# Designing an antibody Fv against a Halobacteriales monooxygenase family protein

A loop histidine, approached by both antibody chains, stood out at this site on an antibiotic biosynthesis monooxygenase family protein from Halobacteriales. All structures were computed, and every verdict on binding is a prediction, not a measurement.

Target: MIVVANRFDVDDEHSAAFVEQFKETSDHLTEHEGFRGFKVLTPEKADTHVSLTFWRSRDDFDAWVNSEDFAEAHEGDSLSDMMNAHPELEIHEVAFERESTEVIPTAE

Starting Fv: VH: EVQLVESGGGLVQPGGSLRLSCAASGFTVSDYPIHWVRQAPGKGLEWVASIRIRKGSTYYADSVKGRFTISADTSKNTAYLQMNSLRAEDTAVYYCARESTSPMGIFYTDYWGQGTLVTVSS VL: DIQMTQSPSSLSASVGDRVTITCRASQSVYSNLAWYQQKPGKAPKLLIYSASLRLSGVPSRFSGSRSGTDFTLTISSLQPEDFATYYCQQERSYPWTFGQGTKVEIK

Predicted structure:
């Protein structure tokens, strides 16, 4: 499993619009083979907004990057208007993982 | 089809002015950052200027600050580079380029025009 | 300003060779680095963005990597159509800067 983190320099007044922009693209991701999850983070004690995508493998992520869905999506709204600089992209392999034994309520 | 076509290059004397145009088709110019990159004959690439039209931000290389102005006219779907106080070292092919953005906010400059030649000579 | 030091300035290689071009940034640019190919009389063509991501339609023999401030473009098996000049560019901070270029000649 890999995690692709993208770190964005977004002014506070753009935070809500920034989050909304990503909601429209999450449906495209859910249909891709090897997609495992997507989270958008707003800073609580941090300098950046973060998008996290979770993939079964690097090959699955690379396949999505080279897909028609990816190509079509980049012709949409201008995310650059909400940022102060190009974001920082990081790709990490999950070395190990632990899960809570606590039952987590699901939203209806 | 996404296309960028530069125009307005030519021969000009030192101290003169030119306005370059970057006509966009297949996309709305205000939705994407636009860049000007130049290449002097036999030399490498040099970034010149960038514009984020909706944000209203402009950026310039130190070598052109105060002399060049990047702008856009959204009604004509065209970006411009106004070049004043031209010098011999401004002689180059000038390219305009569009920056694309992925849904994950990955930026890349994948569409380029074919360039327009500016020659500054006595 | 961030300076991009590219090497070698030129090279000659045979079809099928593995070619490596390096680019060093004078300070951290994170992964905000692109590689371009330019053929004579043509506009630059993007190959690699975000240091290691290949643009759609670029042959898989092209790959990019990063180690700190050192960046590498690799052509795993050089083809006749790969005769060109290659440039790196940082897009981390203004002014955005290019390397000096590497001319690849096919023997």
């Amino acid at each position: 499993m890999i995690v692709v983190a993208n770190r964005f320099d977004v002014d506070d007044e753009h935070s809500a619009a920034f989050v909304e922009q990503f909601k429209e693209t999450s449906d495209h991701l859910t249909e891709h083979e090897g997609f495992r999850g997507f989270k958008v983070l707003t800073p609580e004690k941090a300098d950046t907004h973060v998008s996290l995508t979770f993939w079964r493998s690097r090959d699955d992520f690379d396949a999505w990057v080279n897909s028609e869905d990816f190509a079509e999506a980049h012709e949409g709204d201008s995310l650059s208007d909400m940022m102060n600089a190009h974001p920082e992209l990081e790709i990490h392999e999950v070395a190990f993982e632990r899960e809570s034994t606590e039952v987590i309520p699901t939203a209806e | 089809e996404v296309q960028l076509v530069e125009s307005g290059g030519g021969l000009v004397q030192p101290g003169g002015s030119l306005r370059l145009s970057c006509a966009a088709s297949g996309f709305t110019v205000s939705d994407y950052p636009i860049h000007w990159v130049r290449q002097a004959p036999g030399k490498g690439l040099e970034w010149v200027a960038s514009i984020r039209i909706r944000k209203g931000s402009t950026y310039y290389a130190d070598s052109v600050k105060g002399r060049f102005t990047i702008s856009a006219d959204t009604s004509k779907n065209t970006a411009y580079l106004q070049m004043n106080s031209l010098r011999a070292e401004d002689t180059a092919v000038y390219y305009c380029a569009r920056e694309s953005t992925s849904p994950m906010g990955i930026f890349y400059t994948d569409y380029w025009g074919q360039g327009t030649l500016v020659t500054v000579s006595s | 300003d961030i300076q991009m030091t590219q090497s070698p300035s030129s090279l000659s290689a045979s079809v099928g060779d593995r070619v490596t071009i390096t680019c060093r940034a004078s300070q951290s640019v994170y992964s905000n680095l692109a590689w371009y190919q330019q053929k004579p009389g043509k506009a630059p063509k993007l190959l690699i963005y975000s240091a290691s991501l290949r643009l759609s339609g670029v042959p898989s023999r092209f790959s990019g990597s990063r180690s700190g401030t050192d960046f590498t473009l690799t052509i795993s098996s050089l083809q006749p159509e790969d005769f060109a000049t290659y440039y790196c560019q940082q897009e981390r901070s203004y002014p955005w800067t290019f390397g000096q270029g590497t001319k690849v000649e096919i023997k």

Numbering is sequential along each chain. Antibody residues are marked VH or VL, and unmarked residues, such as that histidine, H86, belong to the target. Each mutant was built on and compared with the working design, the best so far.

## VH D31N/P103S

VH D31 in CDR-H1 hydrogen-bonded to S78 through its backbone, and VH P103 in CDR-H3 packed against F70 and A73. The pair of changes was expected to help and became the working design. VH N31 now lay against G76, and VH S103 against T25 and A73. Removing a negative charge near an acidic loop, or freeing the backbone from proline, could explain the gain.

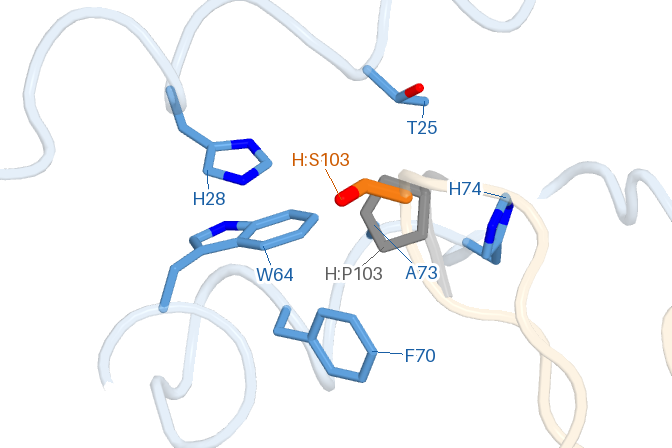
VH P103S near T25, F70 and A73, with the old side chain gray, the new one orange and target residues blue. Only one of the repeated predictions is pictured each time, with dashes for its possible hydrogen bonds; the text goes by what most predictions agree on, which may be fewer bonds.

## VH S103Y

VH S103 sat between helix residues T25 and A73. Tyrosine there was expected to hurt badly. The mutant could not be placed reliably on the target, perhaps because the ring needed too much room.

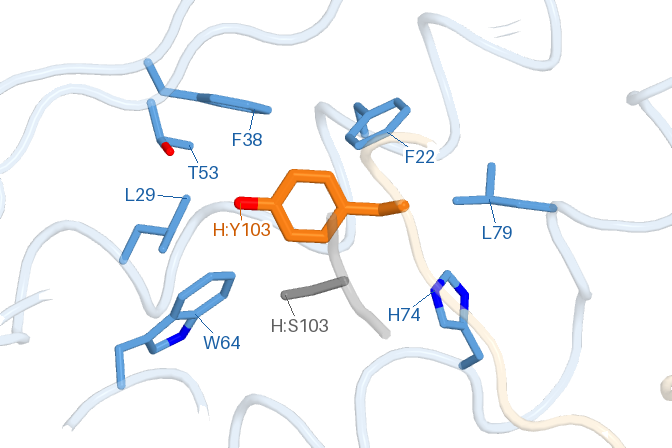
VH S103Y laid onto the earlier pose, near F22, L29 and W64.

## VH Y32H/S102G and VL R92K/W96F

VH Y32 grazed H74 and E75, while VH S102 touched F70 and bonded to H74. In CDR-L3, VL R92 bonded to the H86 backbone and VL W96 packed on H86. Together the changes were expected to help, and all were kept.

VH G102 made a backbone-to-backbone bond with L79, as did VH S103 with A73, and VH R98 gained a salt bridge to E75. VL F96 still covered H86, while VH H32 and VL K92 made only glancing contact. Glycine may have let CDR-H3 settle differently, but no change was tested alone.

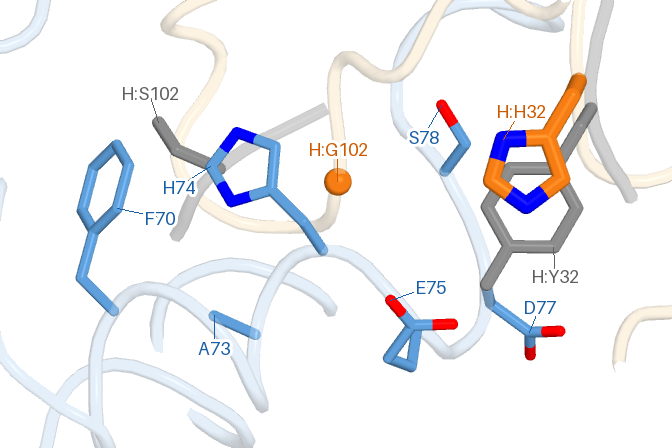
VH S102G and Y32H near F70, H74 and E75.

## VH K55R and VL S52N

VH K55 in CDR-H2 brushed D81, M83 and N84, and VL S52 in CDR-L2 brushed R58. The mutant was expected to make little difference and was set aside. VH R55 hydrogen-bonded to all of those loop neighbours, but losing the VH R54 salt bridge to D77 and the VH G102 bond to L79 may have cancelled any benefit.

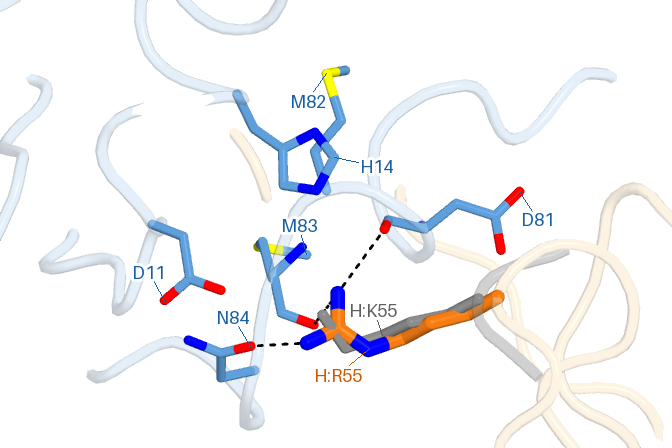
VH K55R beside D81, M83 and N84.

## VH M104F and VL F96Y

VH M104 nestled among F22, S26, F38 and W64, and VL F96 rested on H86. Predicted binding hardly moved, so the working design stayed. VH F104 additionally reached H28, L29 and A73, and the VL Y96 hydroxyl could bond to H86. Both sites seemed to accept these rings without a net gain.

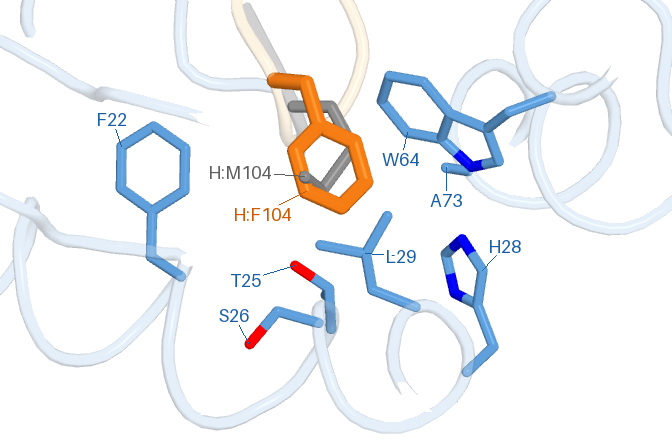
VH M104F among F22, L29 and W64.

## VH N31Q/G105N

VH N31 skimmed G76, D77 and S78, and the VH G105 backbone bonded to strand residue N6. These changes were expected to hurt and were dropped. VH Q31 bonded to D77, while VH N105 pressed against F8, F22, L79 and M83. The VH G102 bond to L79 disappeared, suggesting that the added side chain disturbed the loop.

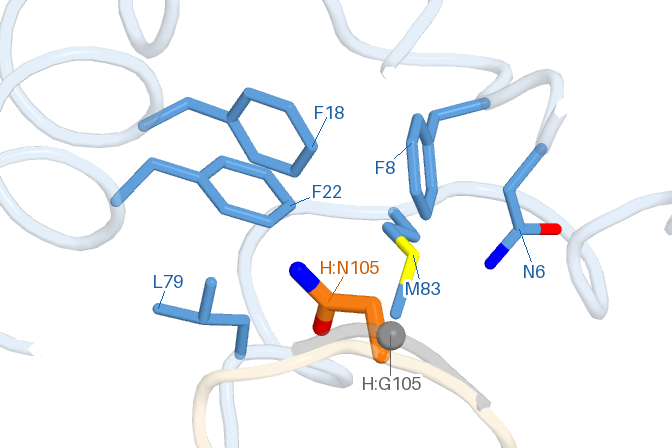
VH G105N near N6, F8 and F22.

## VH R54K/S100L/G105K and VL S52A

VH R54 formed salt bridges with D77 and D81, VH S100 touched H74, VH G105 bonded to N6, and VL S52 grazed R58. The combination was expected to hurt. VH L100 stayed on H74 and VL A52 gained a backbone bond to R58, but VH K54 lacked the salt bridges. VH K105 reached Q21 while lying among F8, F18 and F22, poor surroundings for a charge. Either lysine may have contributed.

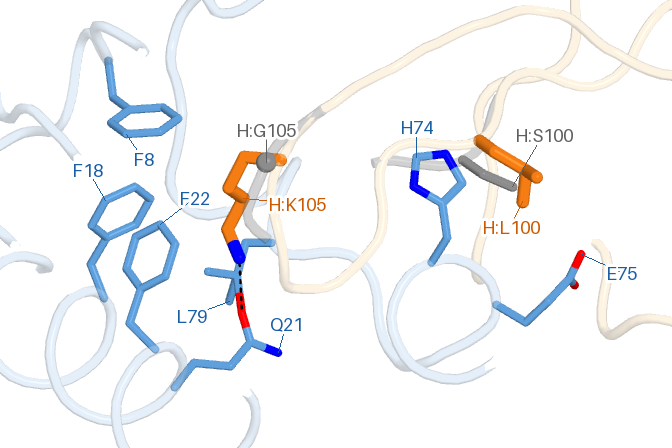
VH G105K and S100L near F8, F22 and H74.

## VH R52N

VH R52 hydrogen-bonded to the S80 backbone. On its own, asparagine was expected to help, and it entered the working design. VH N52 made the same bond, so the contacts did not explain the gain, though a shorter side chain may be cheaper to hold in place.

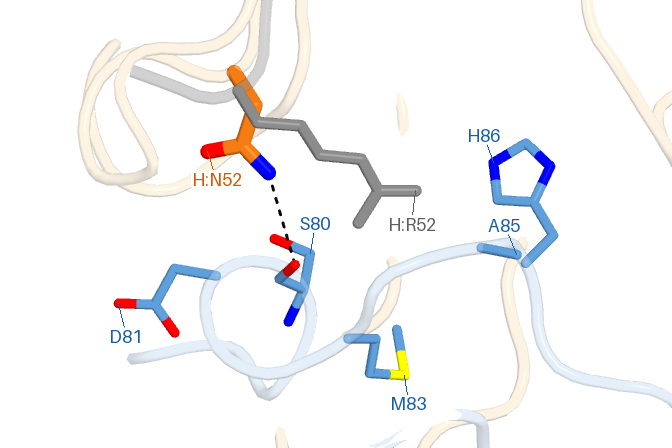
VH R52N beside S80, D81 and M83.

## VH N52R/G102A/S103N and VL Y49E

VH N52 bonded to S80, VH G102 to S78 and L79, and VH S103 to T25 and A73. Framework residue VL Y49 brushed V65 and F70. Predicted binding fell sharply. VH R52 still reached S80, but VH A102 and N103 lost their predecessors' hydrogen bonds, VL E49 made no lasting contact, and the salt bridge to E75 vanished. Besides undoing the previous gain, the mutant probably unsettled CDR-H3.

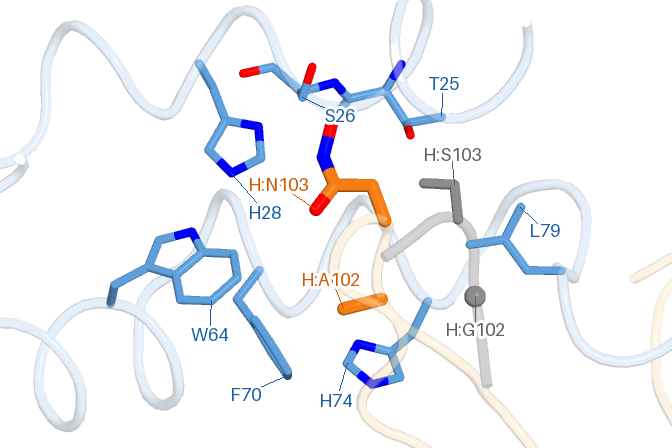
VH S103N and G102A near T25, F70 and L79.

## VH F107W/Y108I and VL S56N/F96I

VH F107 packed on H86 and P87, VH Y108 on F70 and H74, and VL F96 on H86. The VL S56 backbone bonded to N66. This mutant was expected to hurt considerably. VH W107 kept its partners and VL N56 merely touched N66, while VH I108 lost F70 and VL I96 lost H86. Replacing flat rings with branched side chains was a plausible cause.

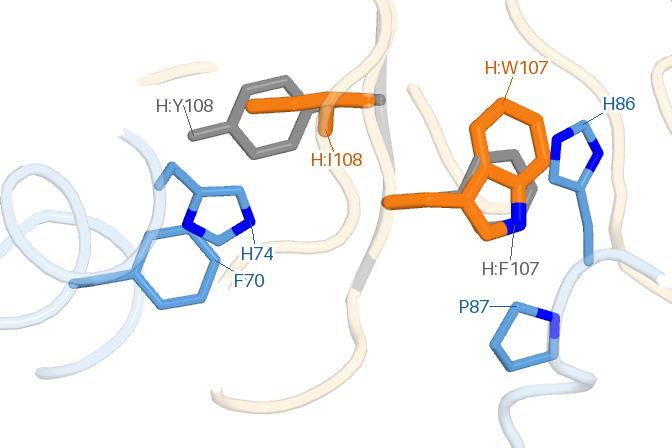
VH F107W and Y108I near F70, H74, H86 and P87.

## VH S103A

VH S103 touched Q21 and hydrogen-bonded to T25 and A73. Alanine was expected neither to help nor to hurt, and serine stayed. VH A103 lost the T25 bond but kept the backbone bond to A73, suggesting that small size mattered more than the hydroxyl.

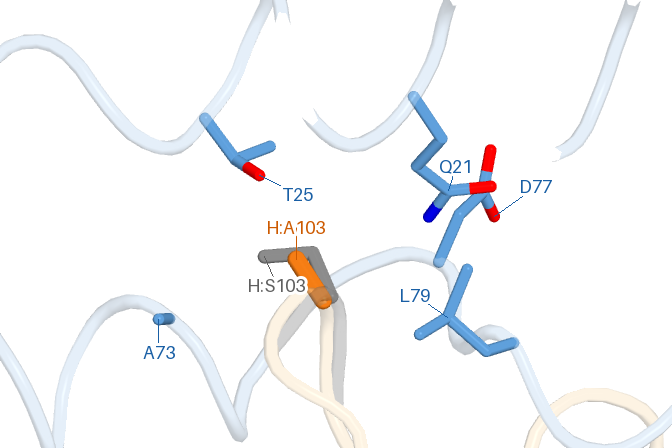
VH S103A near Q21, T25 and A73.

## VH G105I

VH G105 met N6 through its backbone. This single change was expected to hurt severely. VH I105 kept that bond and packed against F8, F18, F22, L79 and M83, but VH N52 lost its bond to S80 and VH G102 its bond to S78. Even a hydrophobic side chain in these hydrophobic surroundings apparently displaced its neighbours.

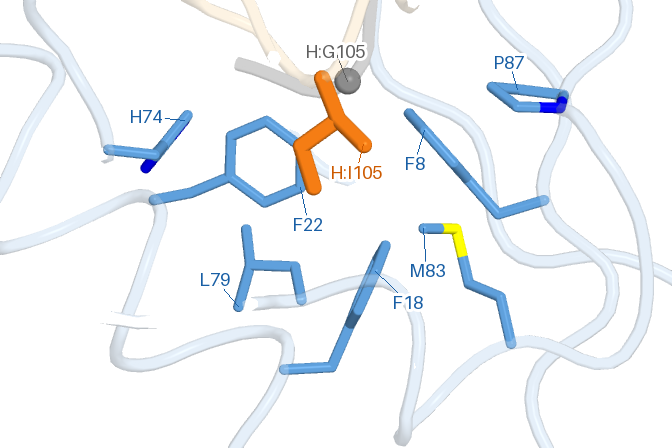
VH G105I among F8, F18, F22 and L79.

## VH M104F/F107S

VH M104 lay against F22, S26, H28 and W64, and VH F107 against H86 and P87. Changing both was expected to hurt. VH F104 packed much as in the earlier neutral mutant, whereas VH S107 scarcely reached its partners. The missing ring at VH 107 was therefore the likelier cause.

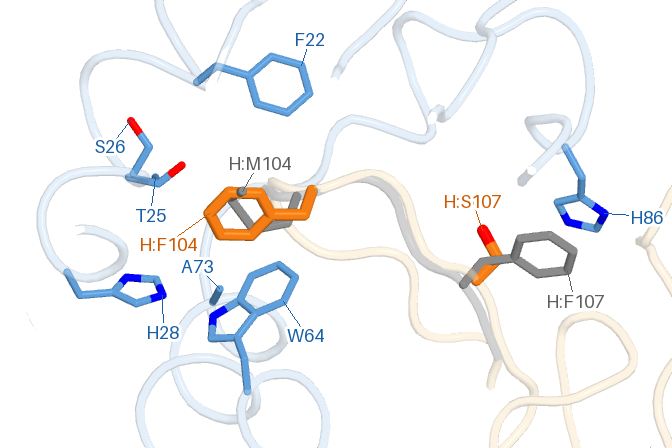
VH M104F and F107S near F22, W64 and H86.

## VH P33K/T58I

VH P33 touched S80, and VH T58 had no lasting target contact. No real change in binding was expected, and neither was kept. VH K33 only grazed S80 and H86, and VH I58 stayed clear of the target, consistent with minor roles for both positions.

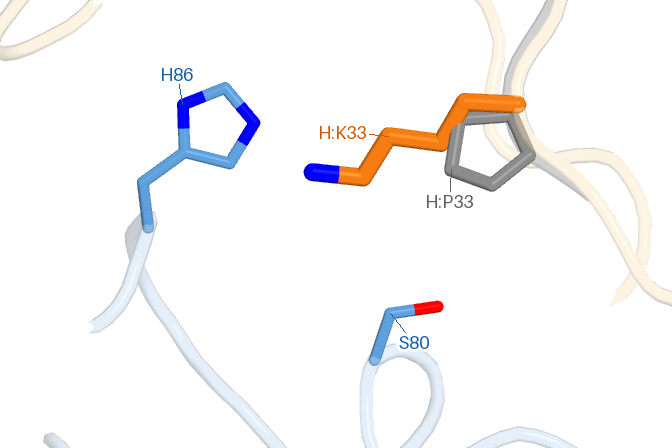
VH P33K near S80 and H86.

## VH F27Q/N31W/G105L/Y108D

VH F27 and N31 skimmed the stretch from E75 to S78, VH G105 bonded to N6, and VH Y108 packed on F70 and H74. A large loss of binding was predicted. VH Q27 and W31 bonded to E75 and S78, respectively, but VH L105 left N6 for F61, W64 and F70, and VH D108 lost contact. Bulk at VH 105 and the lost ring at VH 108 probably both contributed.

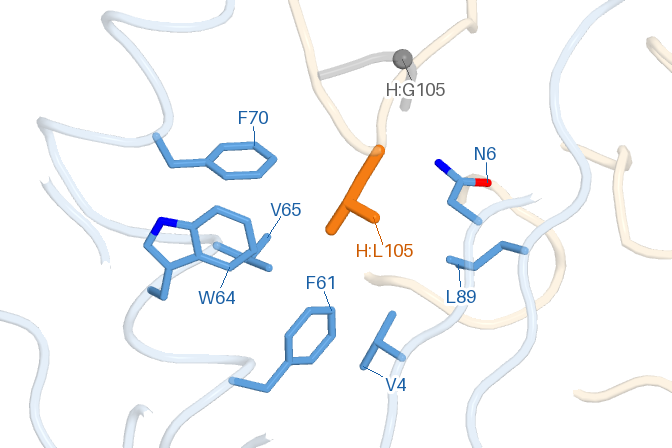
VH G105L near N6, F61 and W64, with the old binder laid onto the new pose.

## VH E99R/S103L/I106L/F107W

VH E99 bonded to H86, VH S103 to T25 and A73, and VH I106 packed among F61, W64, F70 and L89. VH F107 covered H86 and P87. The set was expected to hurt greatly. The Fv shifted on the target: VH R99 hardly reached H86, VH L103 lost its hydrogen bonds, VH L106 lost F61, and VH W107 came away. CDR-H3 may have become too bulky for its original position.

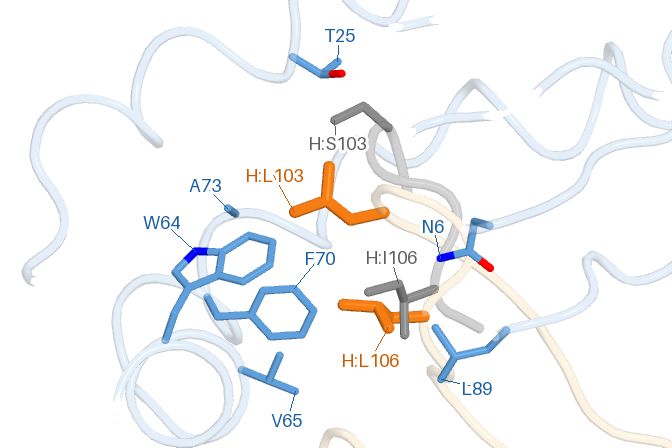
VH I106L and S103L near T25, W64, F70 and L89.

## What the predictions favor

The best design carried VH D31N/Y32H/R52N/S102G/P103S and VL R92K/W96F. It was predicted to bind far better than the start, with a confidently modelled interface.

Final Fv: VH: EVQLVESGGGLVQPGGSLRLSCAASGFTVSNHPIHWVRQAPGKGLEWVASINIRKGSTYYADSVKGRFTISADTSKNTAYLQMNSLRAEDTAVYYCARESTGSMGIFYTDYWGQGTLVTVSS VL: DIQMTQSPSSLSASVGDRVTITCRASQSVYSNLAWYQQKPGKAPKLLIYSASLRLSGVPSRFSGSRSGTDFTLTISSLQPEDFATYYCQQEKSYPFTFGQGTKVEIK

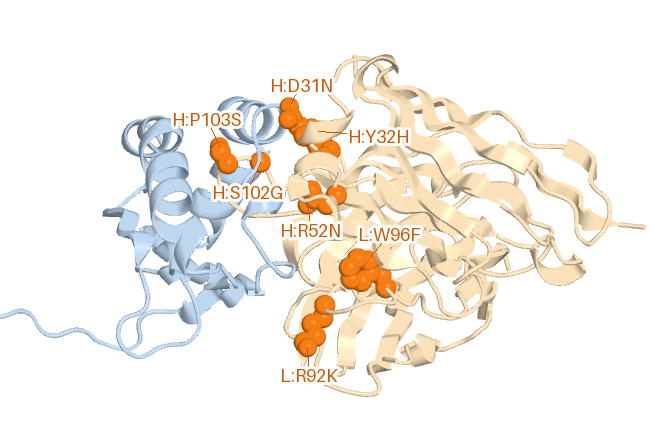
The final complex, with the target pale blue, the Fv pale orange and side chains differing from the start as orange spheres.

The predictions favor a CDR-H3 that alternates small residues with hydrophobic ones. Glycine at VH 105 bonds to N6, serine or alanine at VH 103 fits beside T25 and A73, and glycine at VH 102 bonds to L79, although its benefit was never isolated. Methionine or phenylalanine at VH 104 packs against F22 and W64, and isoleucine at VH 106 meets F61, F70 and L89.

Around that core, the models favor rings at VH 107 and VL 96 against H86, with VH E99 bonding to it, and tyrosine at VH 108 against F70 and H74. VH R54 and R98 complement the acidic D77 and E75, while asparagine is preferred over arginine at VH 52.

The predictions argue against bulk at VH 103, stripping away those rings, and adding a side chain at VH 105, where every mutant tried fared worse despite making new contacts.